# A nanobody against the helical face of YncA

An arginine projected from one helix of the site, offering a binder both a positive charge and a long aliphatic stem to pack against. It belonged to the target, the L-amino acid N-acyltransferase YncA from Actinomycetospora. All structures and binding effects described here were predicted by computation rather than measured in a laboratory.

Target sequence: MTTEGPPTEQPEVRVRRAGAPDGDAVAALRRAWVEQRGRVAPGADPGFERGFATWWRAELSHHAVWVAEVRSGSGWGVVGSLDVAEVAAMPAPGRPGERWGYVGSLVALGAAPRGVPRRLLGAAVTHARERGLVRLVLRPSPAGAAFYRAAGFTPAGDDIVVLPTAGGGPGGTG

Starting nanobody: EVQLVESGGGLVQAGGSLRLSCVASGIILRLRTIAWYRQPPGNERDWVATIIGEKTSYADSVKGRFTVSRDNAKNTLYLQMNSLEPEDTATYYCWDFMKDIWGQGTLVTVSS

Structure prediction before any mutation:
């Protein structure tokens, strides 16, 4: 049941859970973010939006996604998002399967109000605590390392080990 | 209304100890991500430590010397600072990560 309270006295940014209808807005955000950072030419990969929509329909049930929106005229514009891929470990007698999350994407457009990444990550942390996720895991960009440390992330040390099995991909969450 | 109030700062000799407090109202500290920051004179704020749930983490410059703890009954966060050095001189703040709310700070001066 959705409860709608009175508008906030600071209506500039809202953060909410994304659902099935939000796929196109999230795809547009992803394209804008990659282009603003100069990682691709404007309009590159013209099939991206269709592929993203297919992925969204197929995979959203295994993710928790939030969007940050700002007031834009009479509507709302998406300026940031955070994606958590959720994993449920196999259970055993006396040990219910642990759940944990991988933060695969945290992005905010350059024009987004200050604090959008913090509010998105805060929503994910609140969700993780309420849902009993035992940890959130991510690969920070160098530019994001201090941000995640302030949020309470620590290096895994020897608790998590990694075997690279293919050529590397793009960088981390940031 | 959320409010964080730091106290316990003062003048201390190098090698000494001091315990800072951060009393919260309007939030329950046990349920929040709270950090200690410090601002040396004329410089930017530096991260010191974070507590979330029962997990704590520390900047390298303070590991082994500073300890964060929380008294849930008093809704109060503490920063125990041992083996203080003149470089620890700063105004110390507590900060609620989600609300982006800072206390007013408490000054610690470490004399050599």
């Amino acid at each position: 049941m959705t409860t709608e309270g009175p508008p906030t006295e600071q209506p500039e940014v809202r953060v909410r859970r994304a659902g099935a209808p939000d796929g196109d807005a999230v795809a547009a955000l992803r394209r804008a973010w990659v282009e603003q950072r100069g990682r691709v030419a404007p309009g590159a990969d013209p099939g991206f939006e269709r592929g993203f929509a297919t992925w969204w329909r197929a995979e959203l049930s295994h993710h928790a996604v939030w969007v940050a929106e700002v007031r834009s005229g009479s509507g709302w514009g998406v300026v940031g998002s955070l994606d958590v891929a959720e994993v449920a470990a196999m259970p055993a007698p006396g040990r219910p399967g642990e759940r944990w999350g991988y933060v695969g994407s945290l992005v905010a457009l350059g024009a987004a109000p200050r604090g959008v990444p913090r509010r998105l990550l805060g929503a994910a942390v609140t969700h993780a605590r309420e849902r009993g996720l035992v940890r959130l895991v991510l690969r920070p960009s160098p530019a994001g390392a201090a941000f995640y440390r302030a949020a309470g992330f620590t290096p895994a040390g020897d608790d998590i080990v990694v075997l690279p099995t293919a050529g590397g991909g793009p960088g981390g969450t940031g | 209304e959320v409010q964080l109030v730091e106290s316990g700062g003062g003048l201390v000799q190098a090698g000494g100890s001091l315990r800072l407090s951060c009393v919260a109202s309007g939030i329950i500290l046990r349920l929040r991500t709270i950090a200690w920051y410090r601002q040396p004179p004329g410089n930017e704020r530096d991260w010191v430590a974070t507590i979330i749930g029962e997990k704590t983490s520390y900047a390298d410059s303070v590991k082994g010397r500073f300890t964060v703890s929380r008294d849930n009954a008093k809704n109060t966060l503490y920063l125990q600072m041992n083996s203080l050095e003149p470089e620890d001189t700063a105004t110390y703040y507590c900060w609620d990560f989600m609300k982006d709310i800072w206390g007013q700070g408490t000054l610690v001066t470490v004399s050599s």

Numbering is sequential along each chain, without an antibody scheme. Every substitution was in the binder, and every residue numbered above 112 belongs to the target.

The arginine was Arg118, and the binder's CDR3 loop met it with Trp95, Phe97 and Asp100. Binder Thr33, Trp47 and Thr50 covered the end of another helix, from Arg149 to Gly152, while Arg30 and Ile52 reached target Arg129. This design served as the first lead.

## The helical face and the CDR1 rim

Trial 1 combined p.Thr33Tyr and p.Phe97Tyr. Thr33 had rested on target Ala151, while Phe97 lay among Arg118, Leu121, Phe147 and Ala151 and made a backbone hydrogen bond to Arg118. The variant was predicted to bind more weakly, and no reliable binding geometry emerged. Two enlarged side chains may have crowded Ala151, although their effects could not be separated.

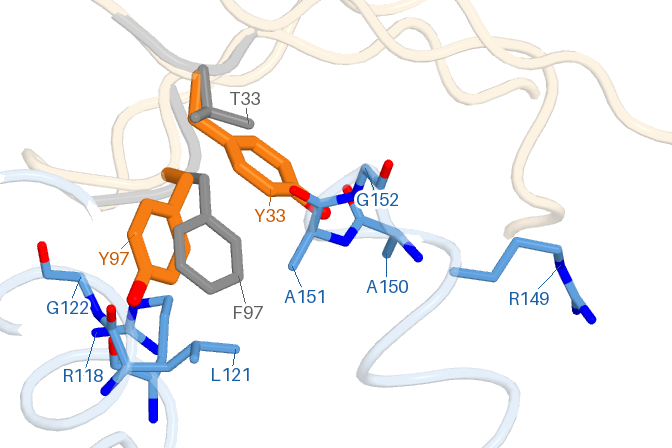
Substitutions p.Thr33Tyr and p.Phe97Tyr laid onto the earlier pose, with old side chains gray, new ones orange and target residues, including Arg118, Leu121 and Ala151, blue. Dashes in these pictures mark polar contacts in a single prediction; the text counts only contacts that most of the models share.

Trial 2 paired p.Arg32Glu with p.Ile34Thr, at CDR1 positions that had no persistent contact with the target. Predicted binding was weaker, and the binder could not be placed with confidence. Interface contacts did not explain this, though an effect on the loop's own shape was possible.

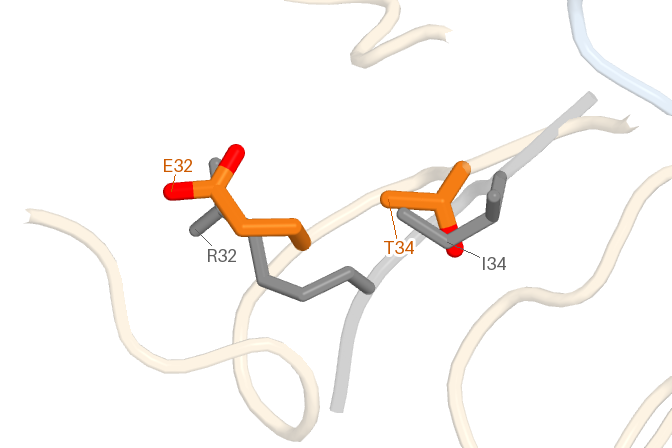
Substitutions p.Arg32Glu and p.Ile34Thr, with no target residue near enough to draw.

In trial 3, p.Phe97Asn and p.Asp100Tyr replaced the ring lying between the target helices and the aspartate that formed a salt bridge with Arg118. Together they were expected to reduce affinity, and the pose became uncertain. A small polar amide was probably a poor match for the nonpolar surface of Leu121 and Ala151, but the tyrosine may also have contributed.

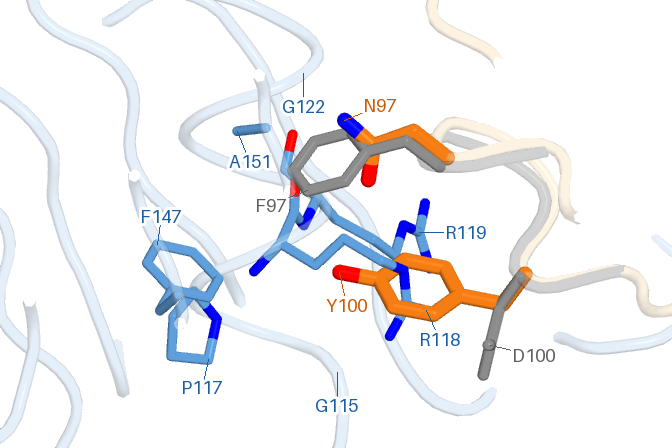
Substitutions p.Phe97Asn and p.Asp100Tyr laid onto the earlier pose, near target Arg118, Phe147 and Ala151.

Trial 4 introduced p.Leu31Val, shortening a CDR1 residue that only grazed target Arg129. By the model, this variant was less likely to bind, and it had no well-defined pose. So marginal a contact offered little explanation.

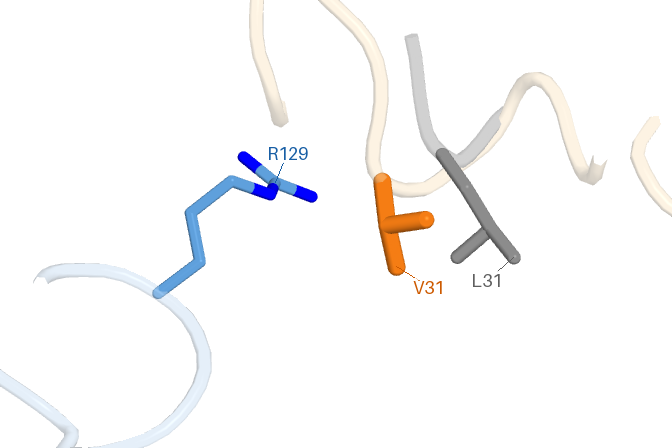
Substitution p.Leu31Val beside target Arg129.

Trial 5 tested p.Arg32Glu alone, reversing the charge of a residue with no steady target partner. Predicted binding was essentially unchanged, and the substitution was not kept. Glu32 brushed target Arg129 without forming a salt bridge, and binder Ile52 gained contact with Val125. This suggested that the loss in trial 2 came from p.Ile34Thr or from the combination.

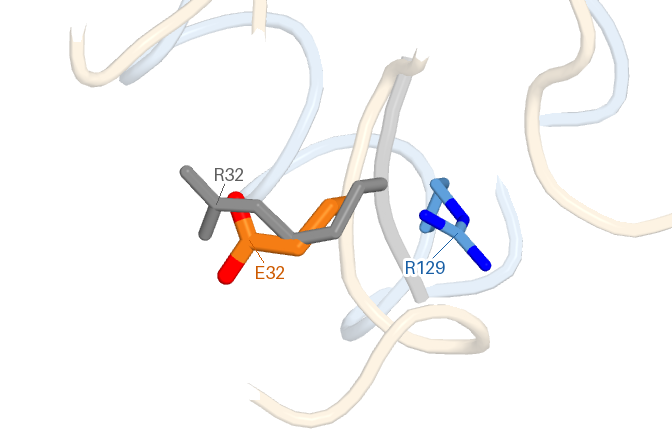
Substitution p.Arg32Glu beside target Arg129.

## CDR2 and CDR3 across the two helices

Trial 6 combined p.Thr50Tyr and p.Phe97Ile, again on the starting design. Thr50 in CDR2 had hydrogen-bonded to the backbone of target Ala150 and lain against Gly152, while Phe97 spanned the helices. The pair was predicted to destabilize the complex, leaving no trustworthy pose. Either bulk in place of a short hydrogen-bonding group or the loss of a flat ring could have been responsible.

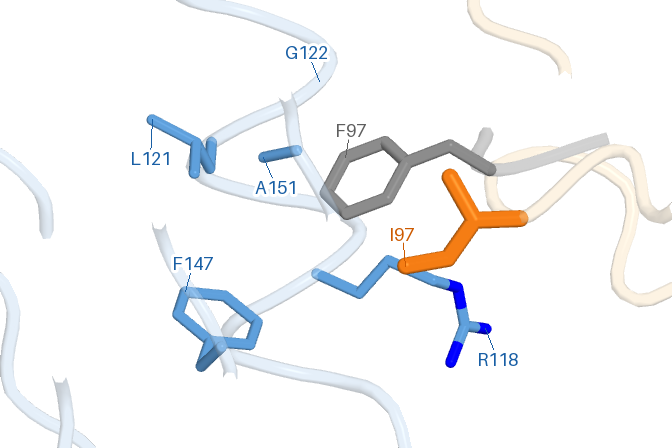
Substitution p.Phe97Ile laid onto the earlier pose, among target Arg118, Leu121, Phe147 and Ala151.

Trial 7 made the single substitution p.Asp100Pro, where the aspartate had both packed against target Arg118 and paired with its charge. The variant was predicted to bind more weakly, and its placement was unresolved. The lost salt bridge was not necessarily the cause, since proline also restricts the backbone and may have distorted CDR3.

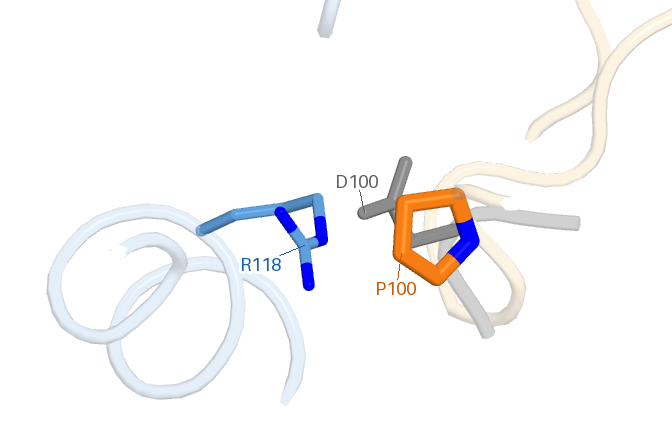
Substitution p.Asp100Pro laid onto the earlier pose, beside target Arg118.

In trial 8, p.Gly53Trp altered a CDR2 residue in faint contact with target Arg129, and p.Asp100Val replaced the acidic partner of Arg118. Predicted binding was weaker, with no dependable model of the complex. A large indole in place of glycine, or a beta-branched valine in CDR3, might have strained its loop.

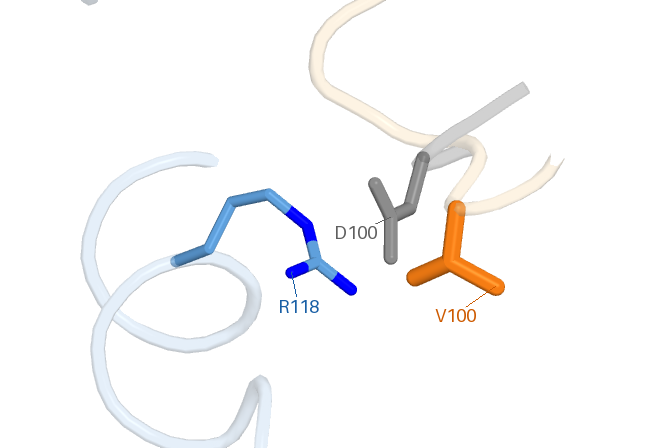
Substitution p.Asp100Val laid onto the earlier pose, beside target Arg118.

Trial 9 introduced p.Ile52Asn in CDR2, where isoleucine had leaned on target Arg129. The variant was predicted to bind more tightly and became the current lead. Asn52 only skimmed Arg129 and Gly152, but the binder shifted: its Tyr37 and Trp95 now met Ala150, and Thr50 hydrogen-bonded to the backbone of Arg149. In exchange, Arg30 lost its backbone bond to Arg129, Thr50 left Gly152 and Phe97 left Phe147. The smaller polar residue probably helped by letting the binder settle around Ala150.

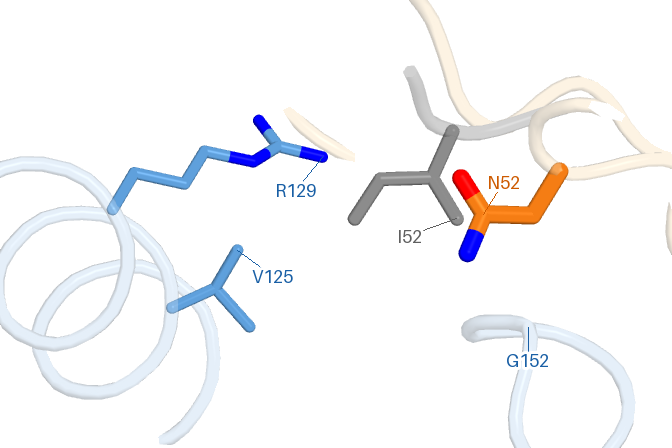
Substitution p.Ile52Asn with target Val125, Arg129 and Gly152.

## CDR3 around target Arg118

Trial 10 applied p.Lys99Glu to the current lead, in which the lysine made only glancing contact with target Arg118. The substitution was expected to reduce affinity greatly, and no convincing pose was found. An acid near an arginine might have seemed favorable, and the contacts did not account for the loss.

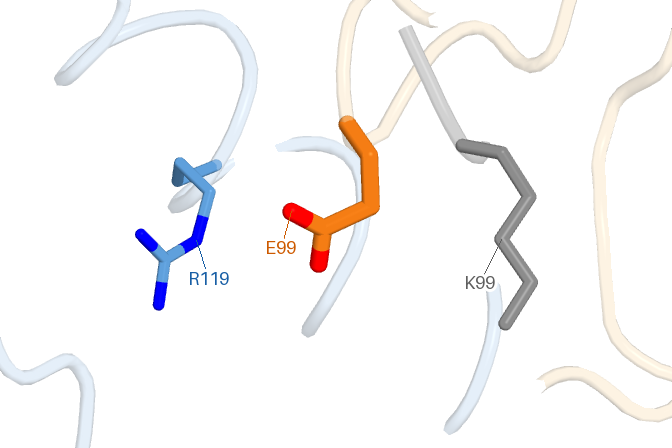
Substitution p.Lys99Glu near target Arg119.

Trial 11 tested p.Phe97Val. In the current lead, Phe97 touched target Arg118, Leu121, Gly122 and Ala151 and retained its backbone bond to Arg118. The model rated the variant less likely to bind. Valine kept only Ala151, and the binder moved, bonding through Thr33 to Arg129 and through Met98 to Thr126 while losing contacts along Arg149 to Ala151. Valine was apparently too short to span both helices.

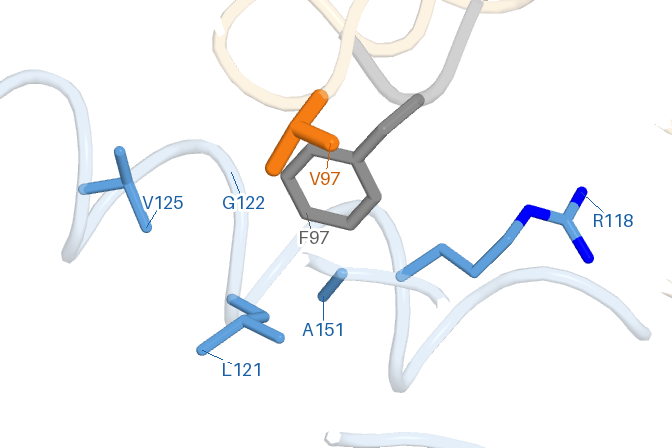
Substitution p.Phe97Val among target Arg118, Leu121, Gly122 and Ala151.

In trial 12, p.Asp100Gly removed the side chain that formed the salt bridge with target Arg118. This was predicted to stabilize the complex, and it joined Asn52 in the current lead. Gly100 scarcely reached Arg118, while binder Ala35 gained contact with Ala150. The salt bridge thus appeared dispensable. Glycine may have allowed a loop conformation that was harder to reach with aspartate, proline or valine.

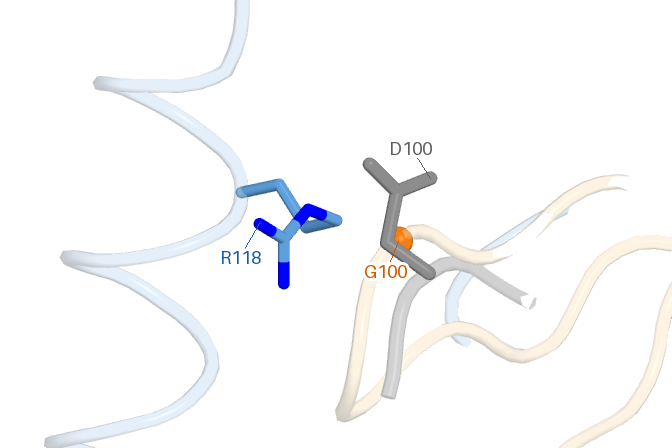
Substitution p.Asp100Gly beside target Arg118.

## The Arg149 edge and the aromatic center

Trial 13 combined p.Leu31Gln and p.Ser57Asp. Leu31 by then had no lasting target contact, and Ser57 in CDR2 lightly touched Arg149 and Thr154. Predicted binding was stronger, and both substitutions were carried forward. Asp57 formed a salt bridge with Arg149 and packed against Thr154, whereas Gln31 found no steady partner. The new charge pair was the likelier cause, although neither substitution was tested alone.

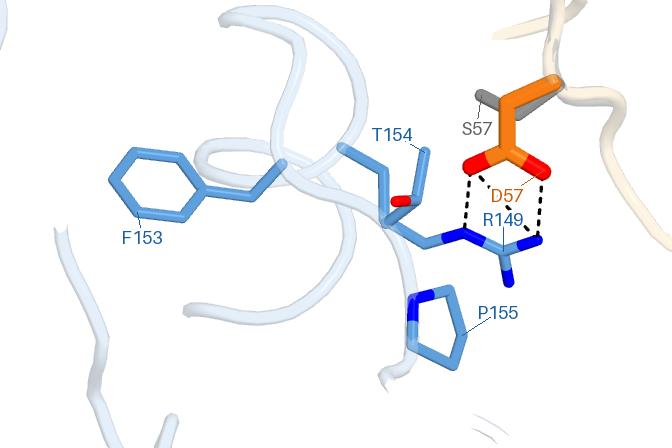
Substitution p.Ser57Asp with target Arg149, Phe153, Thr154 and Pro155.

Trial 14 examined p.Phe97Tyr by itself, adding a hydroxyl to the ring that lay against target Arg118, Leu121, Gly122 and Ala151. The variant was predicted to bind far more weakly. Tyr97 hydrogen-bonded to the backbone of Ala150 but gave up Leu121, Gly122 and the backbone bond to Arg118. In the shifted pose, binder Thr33 bonded to Arg129 and Glu44 paired with Arg114, while Ala35 and Tyr37 left Ala150 and Thr50 lost its bond to Arg149. Accommodating the hydroxyl seemed to have displaced the ring from its nonpolar seat.

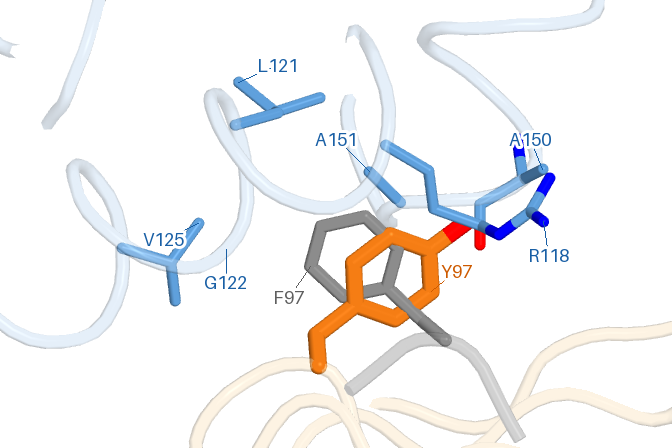
Substitution p.Phe97Tyr among target Arg118, Leu121, Ala150 and Ala151.

Trial 15 introduced p.Trp95Tyr, where the indole had contacted both target Arg118 and Ala150. It was predicted to destabilize the complex severely. Tyr95 reached only Arg118, and the binder shifted with the same gains and losses elsewhere as in trial 14. The larger ring system was probably needed to bridge the helices.

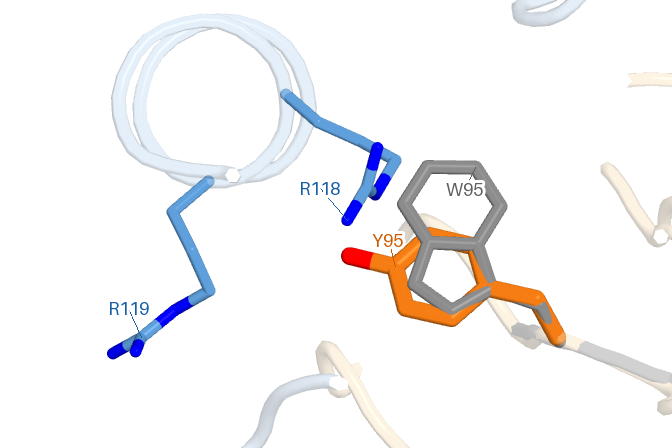
Substitution p.Trp95Tyr near target Arg118 and Arg119, with the old binder laid onto the new pose.

Trial 16 paired p.Lys99Arg with p.Gly100Asp, at two positions on the fringe of target Arg118. Predicted binding was much weaker. Arg99 remained peripheral, and Asp100 restored the salt bridge but lay near the like charge of target Glu4. Binder Met98 gained Val125, while Ala35 lost Ala150. Repulsion and the loss of glycine's flexibility would fit trial 12, although Arg99 may have shared the blame.

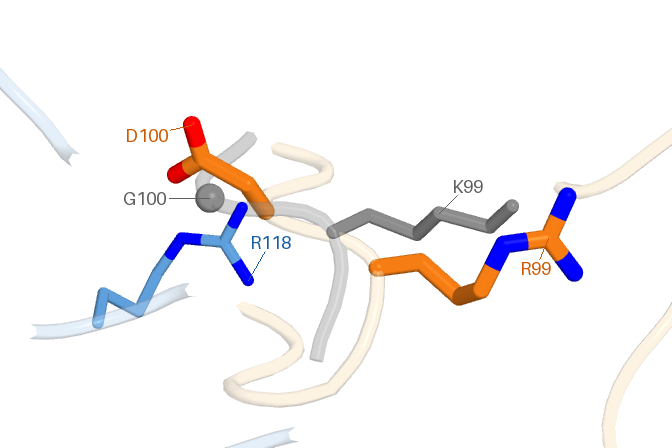
Substitutions p.Lys99Arg and p.Gly100Asp beside target Arg118.

In trial 17, p.Asp57Trp replaced the residue that paired with target Arg149 and rested on Thr154. By the model, the variant was far less likely to bind. Trp57 lay against Arg149, Gly152 and Thr154 and hydrogen-bonded to the Arg149 backbone, but the salt bridge disappeared, as did binder Tyr58's backbone bond to Arg149. Broader packing apparently could not replace these polar interactions.

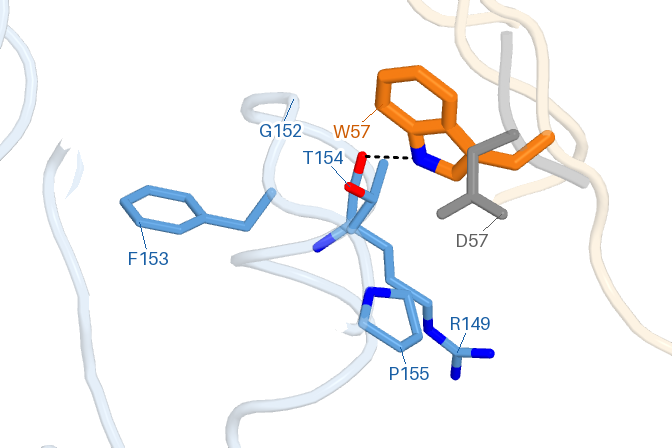
Substitution p.Asp57Trp with target Arg149, Gly152 and Thr154.

## The interface as a whole

The best design came from trial 13 and carried p.Leu31Gln, p.Ile52Asn, p.Ser57Asp and p.Asp100Gly. It was predicted to bind far more tightly than the starting nanobody, through a confidently modelled interface.

Final sequence: EVQLVESGGGLVQAGGSLRLSCVASGIILRQRTIAWYRQPPGNERDWVATINGEKTDYADSVKGRFTVSRDNAKNTLYLQMNSLEPEDTATYYCWDFMKGIWGQGTLVTVSS

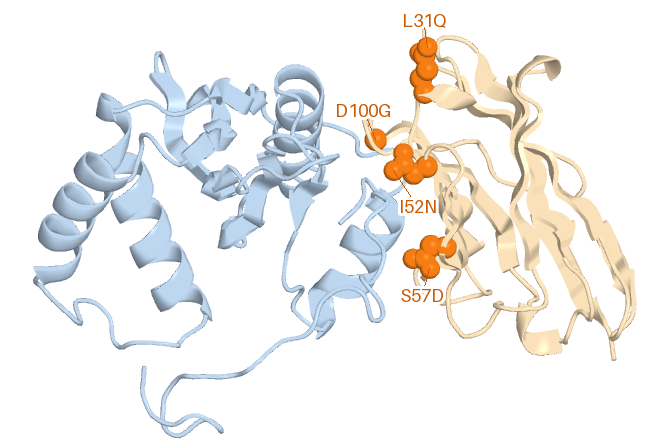
The final complex, with the target pale blue, the binder pale orange and side chains that differ from the start as orange spheres.

The predictions favored a binder that bridged the two helices with aromatic side chains: Phe97 against target Arg118, Leu121, Gly122 and Ala151, and Trp95 between Arg118 and Ala150. Backbone hydrogen bonds from Phe97 and Met98 held Arg118 without a salt bridge. Binder Ala35, Tyr37, Trp47 and Thr50 closed around Ala150, and Thr33 covered Ala151. An acidic partner appeared most useful at Arg149, which paired with Asp57 and also hydrogen-bonded to Thr50 and Tyr58.

Around this core, the predictions favored a small polar asparagine at binder position 52, glycine at 100 and the original lysine at 99. They disfavored a smaller or hydroxylated side chain at 97, tyrosine at 95, glutamate at 99, proline or aspartate at 100 and tryptophan at 57. New contacts at the rim did not compensate, in the model, when a shift loosened the binder's hold on target Arg149 and Ala150.